# A nanobody against the toxin HicA

The starting design was a 118-residue nanobody (VHH) that sat against a largely helical face of the bacterial toxin HicA, touching it with all three CDR loops.

Target sequence: MHVVARIDKTVAAMRNAPQNISYNDLHSVCVHFFGEPRQSGTSHAVFKTPWPGDPRVNIQKSKGGKAKPYQVRQVLKAIDKLNEEQT

Starting nanobody: QVQLVQSGGGLVQAGGSLRLSCAASVRGFRIYIMGWYRQAPGKQRELVADITGNGNTNYADSGKGRFTISRDNAKNTVYLQMNRLKPEDTAVYYCHARLAGLPGNDAWGQGTQVTVSS

Folding the sequences together gives this model.
């Protein structure tokens, strides 16, 4: 699966089933939208946003290599905010 | 509203090369996925190549190894270098821009005819 197609599918899956998103897929989506993280480790990453405060873009690996669902939803809010500023 | 203005194209003999360019009038060009599509008469528009703001590329099989997509984020411009052109590459080529995860917000350039003679 090509990088672009994978990002599209991941964002769609985040909206449909945030509890089933792998950490690695969420990380790739965040890099696409927000660039390289300002802090990261093997199981967490913190990204800068172009706005002060919320929504923030912080992600953590949890059970089974999945991302935490509330962080998936927070990332979606940040993506929607970025996209609205373009449209 | 994204505006895409294409340049390049034309008539070329088989084995030749062309470079297509597309300038985008947008804020935040880096987060757009840029691409090139083509449509031959009687066929559906098909992806040729796309590229993320981070430089990750994807190529359709028909042009793989012959075509190179690139972008210059400082100039808001995406390019398609087409080498070793074949008559089968004859089509109208379209620049394309979109944001990932936001269906229905595709922007298209005006189209450029590429004709490859044998």
């Amino acid at each position: 699966m090509h990088v672009v197609a994978r990002i599209d599918k991941t964002v769609a899956a985040m909206r449909n089933a945030p509890q089933n998103i792998s950490y690695n897929d969420l990380h790739s989506v965040c890099v696409h939208f927000f660039g390289e993280p300002r802090q990261s480790g093997t199981s967490h990453a913190v990204f800068k946003t172009p706005w002060p405060g919320d929504p923030r873009v912080n992600i953590q690996k949890s059970k089974g290599g999945k991302a935490k669902p509330y962080q998936v939803r927070q990332v979606l809010k940040a993506i929607d905010k970025l996209n609205e500023e373009q449209t | 509203q994204v505006q895409l203005v294409q340049s390049g194209g034309g008539l070329v003999q088989a084995g030749g090369s062309l470079r297509l360019s597309c300038a985008a009038s947008v804020r935040g060009f880096r987060i757009y996925i840029m691409g090139w599509y083509r449509q031959a008469p009687g066929k559906q528009r098909e992806l040729v190549a796309d590229i993320t703001g981070n430089g990750n590329t994807n190529y359709a099989d028909s042009g793989k190894g012959r075509f190179t997509i690139s972008r210059d984020n400082a100039k808001n411009t995406v390019y398609l270098q087409m080498n070793r052109l074949k008559p089968e590459d004859t089509a109208v080529y379209y620049c394309h821009a979109r944001l990932a995860g936001l269906p229905g917000n595709d922007a298209w350039g005006q189209g450029t005819q590429v004709t490859v003679s044998s």

Residues are numbered sequentially along each chain, not by an antibody scheme. All structures and outcomes here were computed from predicted interfaces rather than measured.

In CDR1, Arg27 and Arg30 hydrogen-bonded to the backbone of target Glu85 and Phe33, respectively. Binder Ile31 and Tyr32 lay against target Gln86, and binder Ile33 against target Val4 and His32. CDR2 covered the toxin's N-terminus through Asn56 and Asn58. In CDR3, Arg98 and the Gly101 backbone engaged target Asp8, while Leu99 and Leu102 rested on target Asn83.

Each candidate was built from, and compared with, the best design so far, called the reference.

## The CDR1 and CDR2 contacts

The first candidate, Y32H, replaced the CDR1 tyrosine lying against target Gln86. Predicted affinity turned out far lower. No reliable pose emerged, so one can only infer that the smaller, more polar ring filled this spot less well.

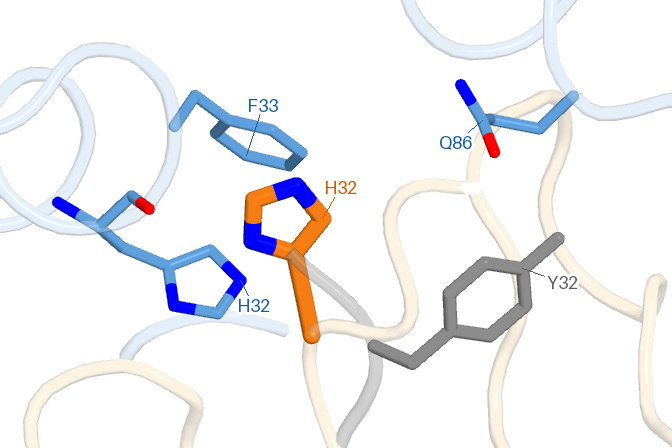
Y32H, overlaid on the reference pose near target His32, Phe33 and Gln86, with the old side chain gray, the new one orange and target residues blue. Dashes in these pictures mark polar contacts in a single prediction; the description keeps to bonds found in a majority of the models.

N54W enlarged a CDR2 asparagine that only grazed target Val31 and His32. Introducing it left predicted affinity about the same, and the edit was not kept. The tryptophan hydrogen-bonded to the backbone of both residues and lay against target His32, Phe34 and Gly35, yet these extra contacts brought no evident gain.

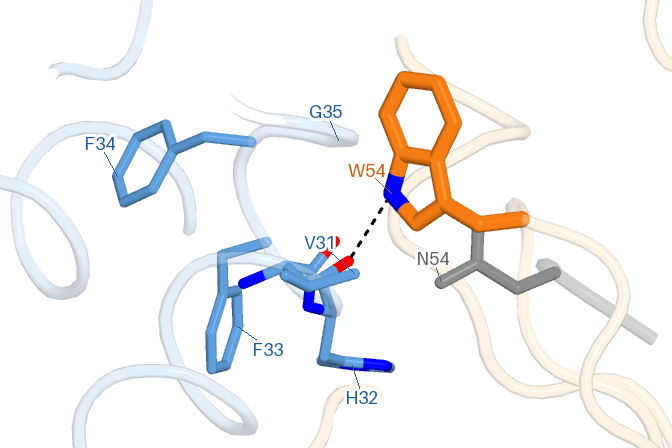
N54W beside target residues Val31 through Gly35.

N56L and N58F came together in CDR2, where Asn56 touched target Val3 and Asn58 both contacted and hydrogen-bonded to target His2. Predicted binding went up, and this candidate became the reference. Leu56 and Phe58 kept the same partners, although the His2 hydrogen bond disappeared, as did the one from binder Arg27. Nonpolar side chains plausibly suited the valine and the histidine ring, but neither edit can be credited alone.

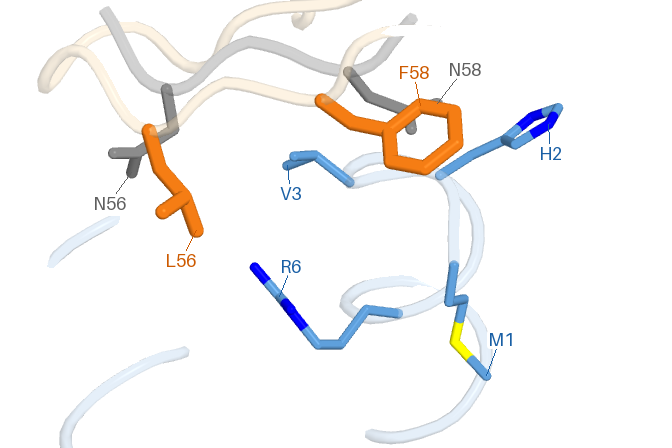
N56L and N58F with target Met1, His2, Val3 and Arg6.

## Around target Asp8

G101L added a side chain to the CDR3 glycine whose backbone hydrogen-bonded to target Asp8. Judged against the reference, the modelled hold was far looser. The leucine kept that bond and reached target Asp8, Val11 and Phe33, but binder Tyr32 lost target Gln86 and binder Leu99 lost target Asn83. The loop may have needed glycine's small size or backbone freedom.

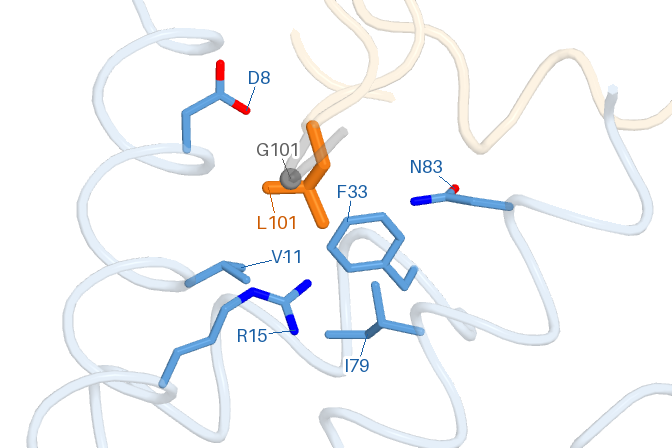
G101L among target Asp8, Val11, Arg15, Phe33, Ile79 and Asn83.

Y32K with R98Y changed both the tyrosine on target Gln86 and the arginine salt-bridged to target Asp8. With these edits, binding would probably be severely compromised. The complex could not be modelled with confidence. Losing either the aromatic ring at 32 or the positive charge at 98 might have been responsible.

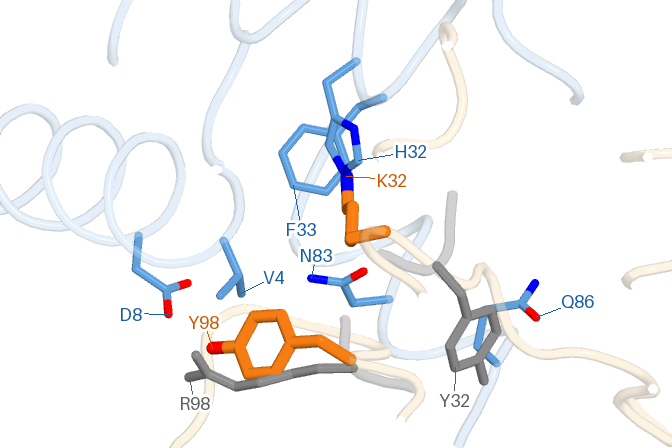
Y32K and R98Y overlaid on the reference pose, near target Asp8 and Gln86.

## CDR2 opposite target Val4

D50R reversed the charge of a CDR2 aspartate that only brushed target His2 and Val4. Given this edit, the binder was expected to bind far worse. No dependable pose was found, and the aspartate's slight contacts did not explain so large a drop.

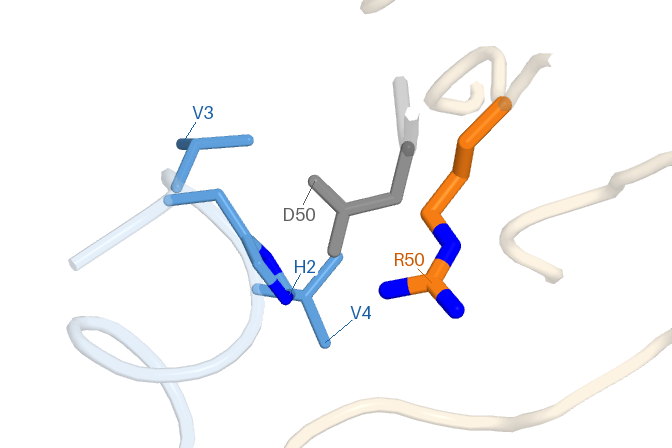
D50R opposite target His2, Val3 and Val4.

D50S was then paired with T52V, which altered a threonine in marginal contact with target Ile7 and His32. Computed affinity came out far lower, without a trustworthy pose. Both edits were modest in size, but each removed a polar group, and their effects could not be separated.

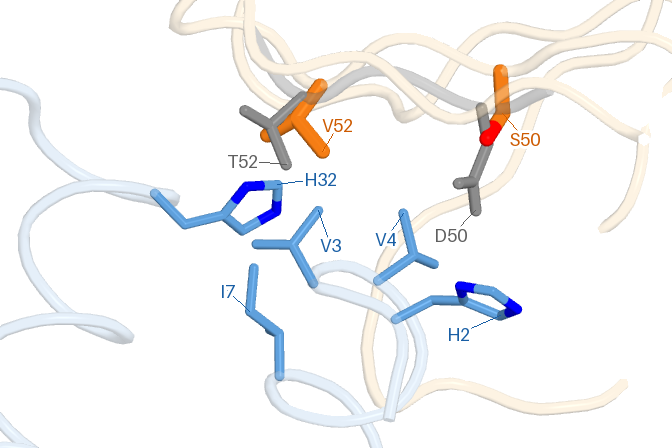
D50S and T52V near target His2, Val4, Ile7 and His32.

D50G removed the side chain altogether from that lightly engaged aspartate. This sharply lowered predicted affinity, and the binder's placement was again uncertain. Since deleting the side chain also hurt, crowding could not be the whole story; Asp50 perhaps helped organize the nanobody's own binding surface.

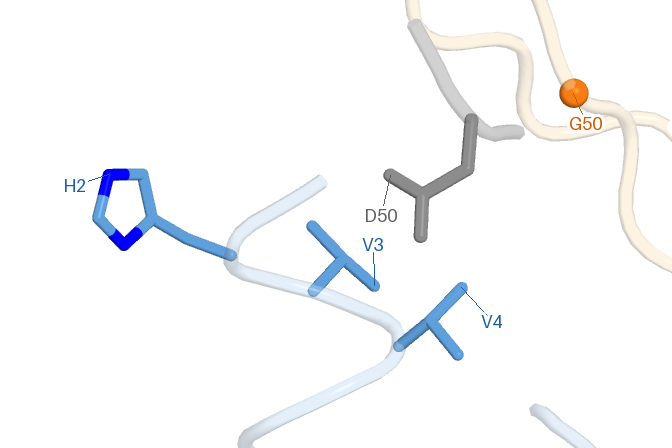
D50G with target His2, Val3 and Val4.

## The helix bearing Gln86 and the N-terminal helix

Y32H returned alongside L102S, changing the tyrosine on target Gln86 and the CDR3 leucine on target Asn83. Predicted binding went down steeply, with no convincing pose. Y32H had done as much by itself, so this candidate said little about position 102.

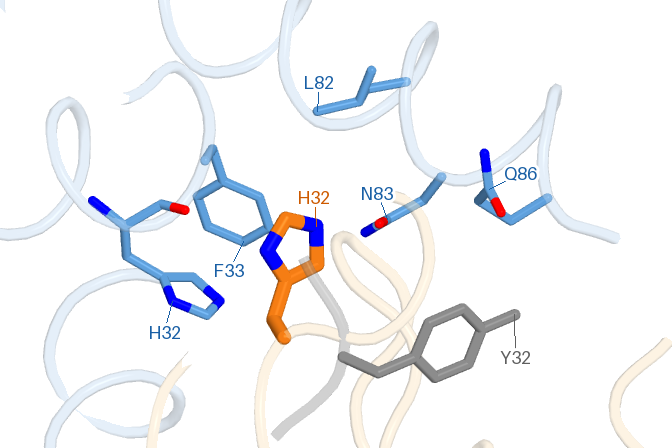
Y32H overlaid on the reference pose, near target Leu82, Asn83 and Gln86.

I31F altered a CDR1 isoleucine that nestled against target Phe33, Leu82 and Gln86 and made a backbone hydrogen bond to target His32. Relative to the reference, the predicted grip was much weaker. No pose was well supported; the rigid ring was probably too bulky for this niche.

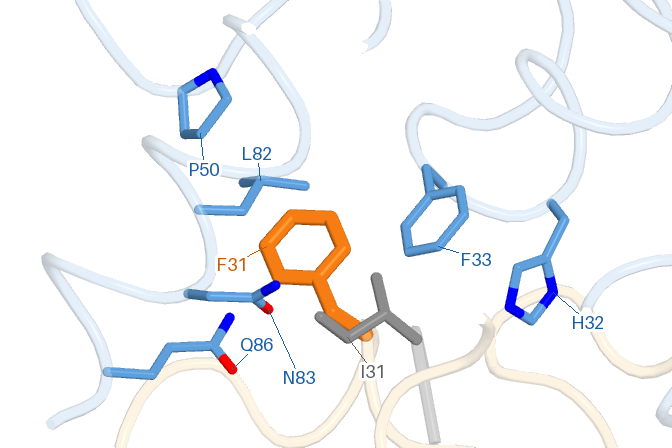
I31F near target His32, Phe33, Leu82 and Gln86.

R98K swapped the arginine paired with target Asp8 for another cation. Binding would probably be about untouched, and the arginine stayed. Lysine preserved the salt bridge and touched target Val4, which suggests that charge mattered more than the particular group carrying it. Binder Asp50 gained contact with target His2, while binder Tyr32 and Leu99 lost target Gln86 and Asn83, respectively.

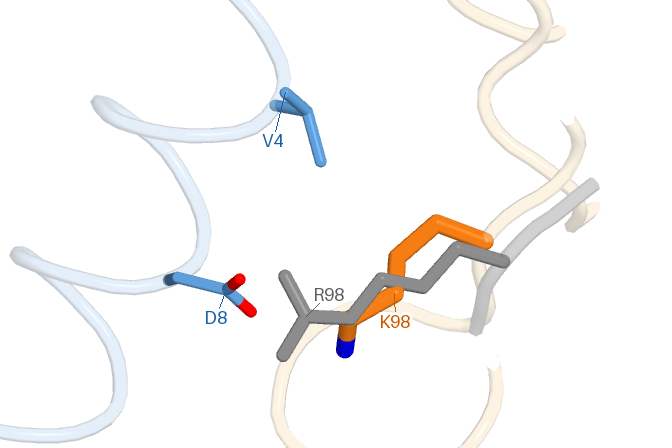
R98K with target Val4 and Asp8.

D50W put a large aromatic in place of the aspartate skimming target His2 and Val4. The binder was predicted to bind far worse, and no reliable pose appeared. Basic, tiny and bulky replacements had all fared alike, pointing to some role for aspartate itself that its target contacts did not reveal.

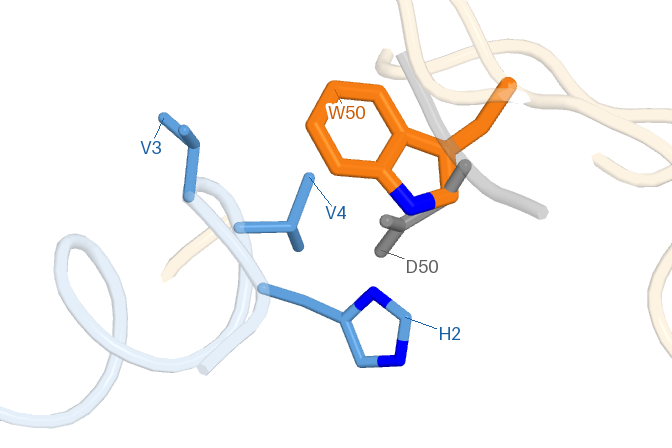
D50W facing target His2, Val3 and Val4.

L56F enlarged the CDR2 leucine resting on target Val3. Predicted affinity turned out lower. The phenylalanine made no consistent contact with the toxin, suggesting that shape mattered here as well as hydrophobicity.

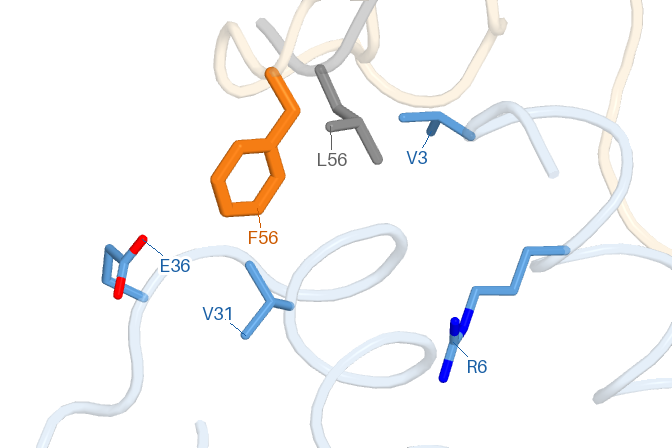
L56F near target Val3, Arg6, Val31 and Glu36.

L99R placed a charge where a CDR3 leucine lay across target Asn83 and Gln86. Introducing it lowered modelled affinity. The arginine hydrogen-bonded to the Asn83 backbone, and binder Asp50 to target His2, but the leucine's packing was gone and binder Tyr32 left Gln86. The new polar bonds apparently did not repay the lost packing.

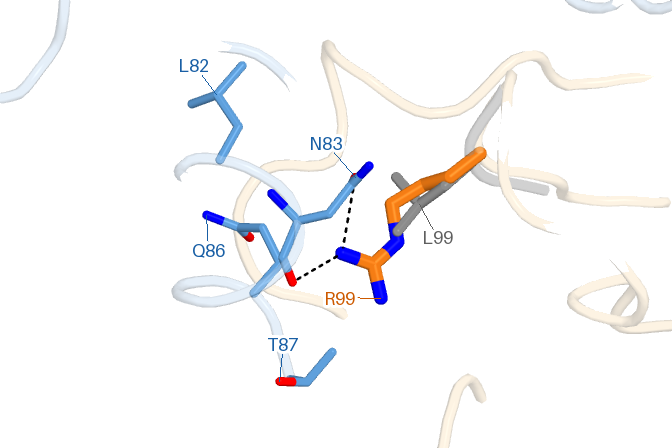
L99R beside target Leu82, Asn83, Gln86 and Thr87.

R27K and I31V made conservative changes to CDR1, where Arg27 now only grazed target Gln86 and Ile31 met target His32, Phe33, Leu82 and Gln86. Computed binding went down. Both new residues retained their predecessors' contacts, though binder Leu99 lost Gln86. Valine may have underfilled the niche, but the lysine's part could not be excluded.

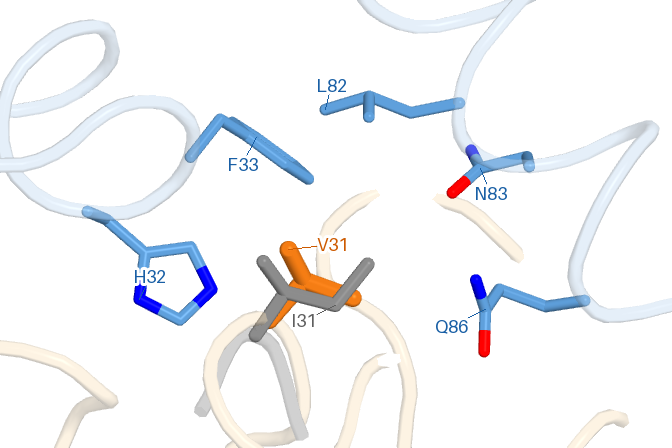
I31V with target His32, Phe33, Leu82, Asn83 and Gln86.

## The two flanks, at target His2 and Gln86

T57L changed a CDR2 threonine that scarcely reached target Val3. Judged against the reference, the predicted hold was far firmer, and this candidate took its place. The leucine itself only brushed target Val3 and Val4. However, binder Leu56 moved from target Val3 to Ile7, and the backbone hydrogen bond of binder Gly101 switched from target Asp8 to Arg15. The gain therefore seemed indirect, perhaps from a subtle reseating of the nanobody.

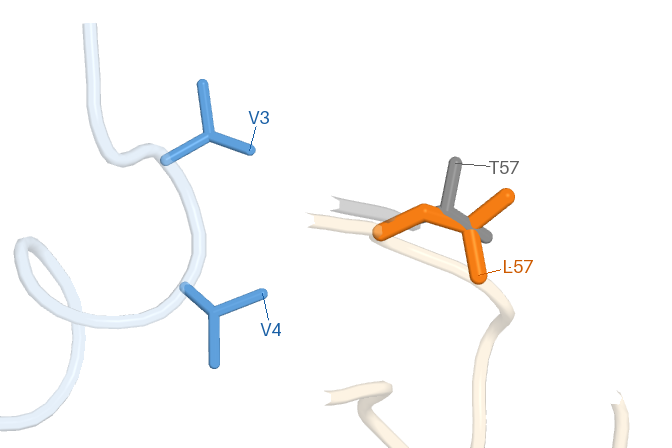
T57L near target Val3 and Val4.

Y32W enlarged the CDR1 aromatic lying against target Gln86. With this edit, binding would probably be improved, so it was carried into the reference. Tryptophan stayed on Gln86, and Leu47 in the binder's framework gained contact with target His2. Given the histidine result, a broad aromatic face appeared to suit the glutamine side chain.

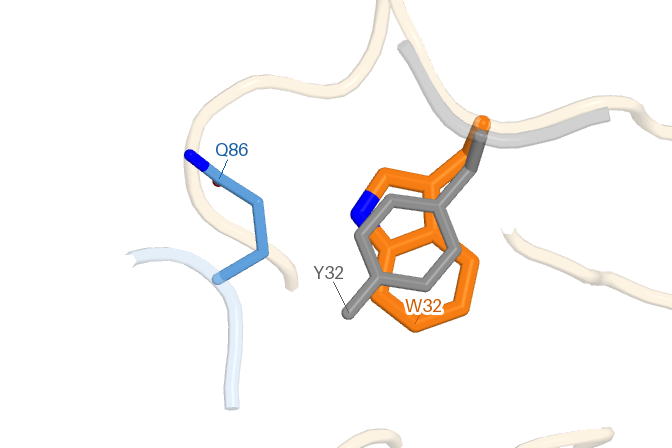
Y32W against target Gln86.

D50G with F58L trimmed the aspartate that now packed against target Val4 and the phenylalanine on target His2. So edited, the binder was expected to bind far worse. Leu58 still touched His2, but Gly50 had no stable partner, and binder Leu47 and Thr52 lost target His2 and His32, respectively. CDR1 and CDR3 contacts shifted too, including a renewed bond from binder Gly101 to target Asp8. D50G had been very costly alone, so it may account for the drop.

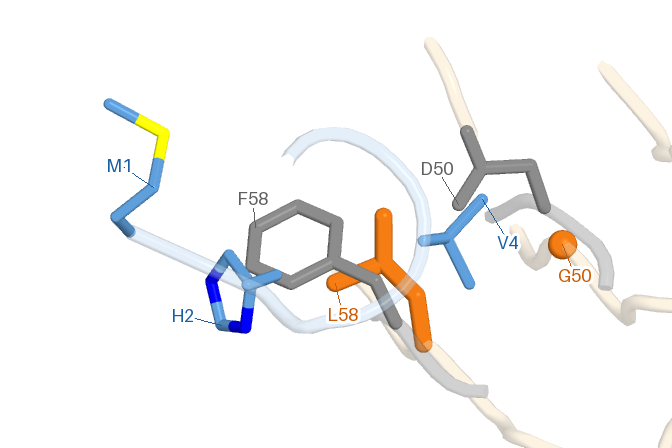
D50G and F58L near target Met1, His2 and Val4.

F58N with L99Q put amides in place of the phenylalanine on target His2 and the leucine on target Asn83 and Gln86. Predicted affinity turned out far lower, and no pose could be trusted. Losing nonpolar packing on both flanks was a plausible cause, though neither edit was isolated.

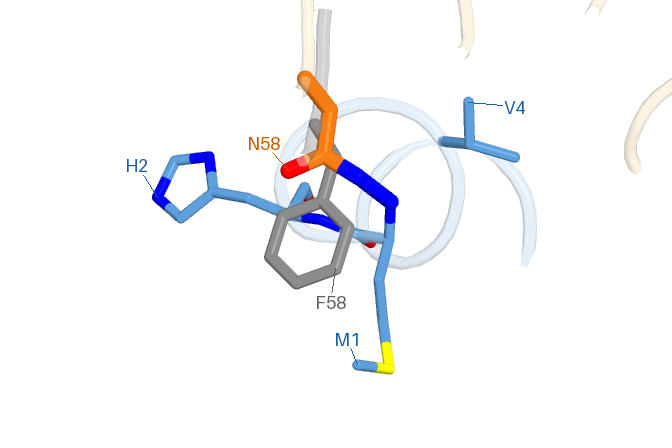
F58N with target Met1, His2 and Val4.

## The interface as a whole

The best design was the Y32W candidate, which also carried N56L, T57L and N58F. Its interface was modelled confidently, and it was predicted to bind far better than the start.

Final nanobody: QVQLVQSGGGLVQAGGSLRLSCAASVRGFRIWIMGWYRQAPGKQRELVADITGNGLLFYADSGKGRFTISRDNAKNTVYLQMNRLKPEDTAVYYCHARLAGLPGNDAWGQGTQVTVSS

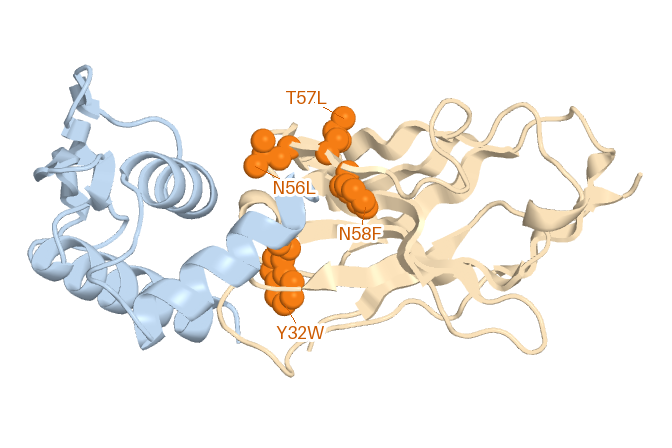
The final complex, with HicA pale blue, the nanobody pale orange and the side chains that differ from the start as orange spheres.

Against HicA, the predictions favor well-fitted nonpolar side chains on both flanks. Around target Phe33, Leu82, Asn83 and Gln86, they favor isoleucine at binder position 31, a large aromatic at 32, preferably tryptophan, and leucine at 99. At target His2 through Ile7, they favor leucines at binder 56 and 57 with phenylalanine at 58, although only 57 showed its benefit as a single edit. Between the flanks, they favor arginine or lysine at binder 98 opposite target Asp8, glycine at 101, and aspartate at 50 despite its modest contacts.

The changes to avoid, by these predictions, are replacing binder Asp50, putting phenylalanine at 31 or 56, adding bulk at 101, and using histidine at 32 or arginine at 99. Extra contacts alone were a poor guide, since tryptophan at 54 and leucine at 101 both added them without improving predicted binding.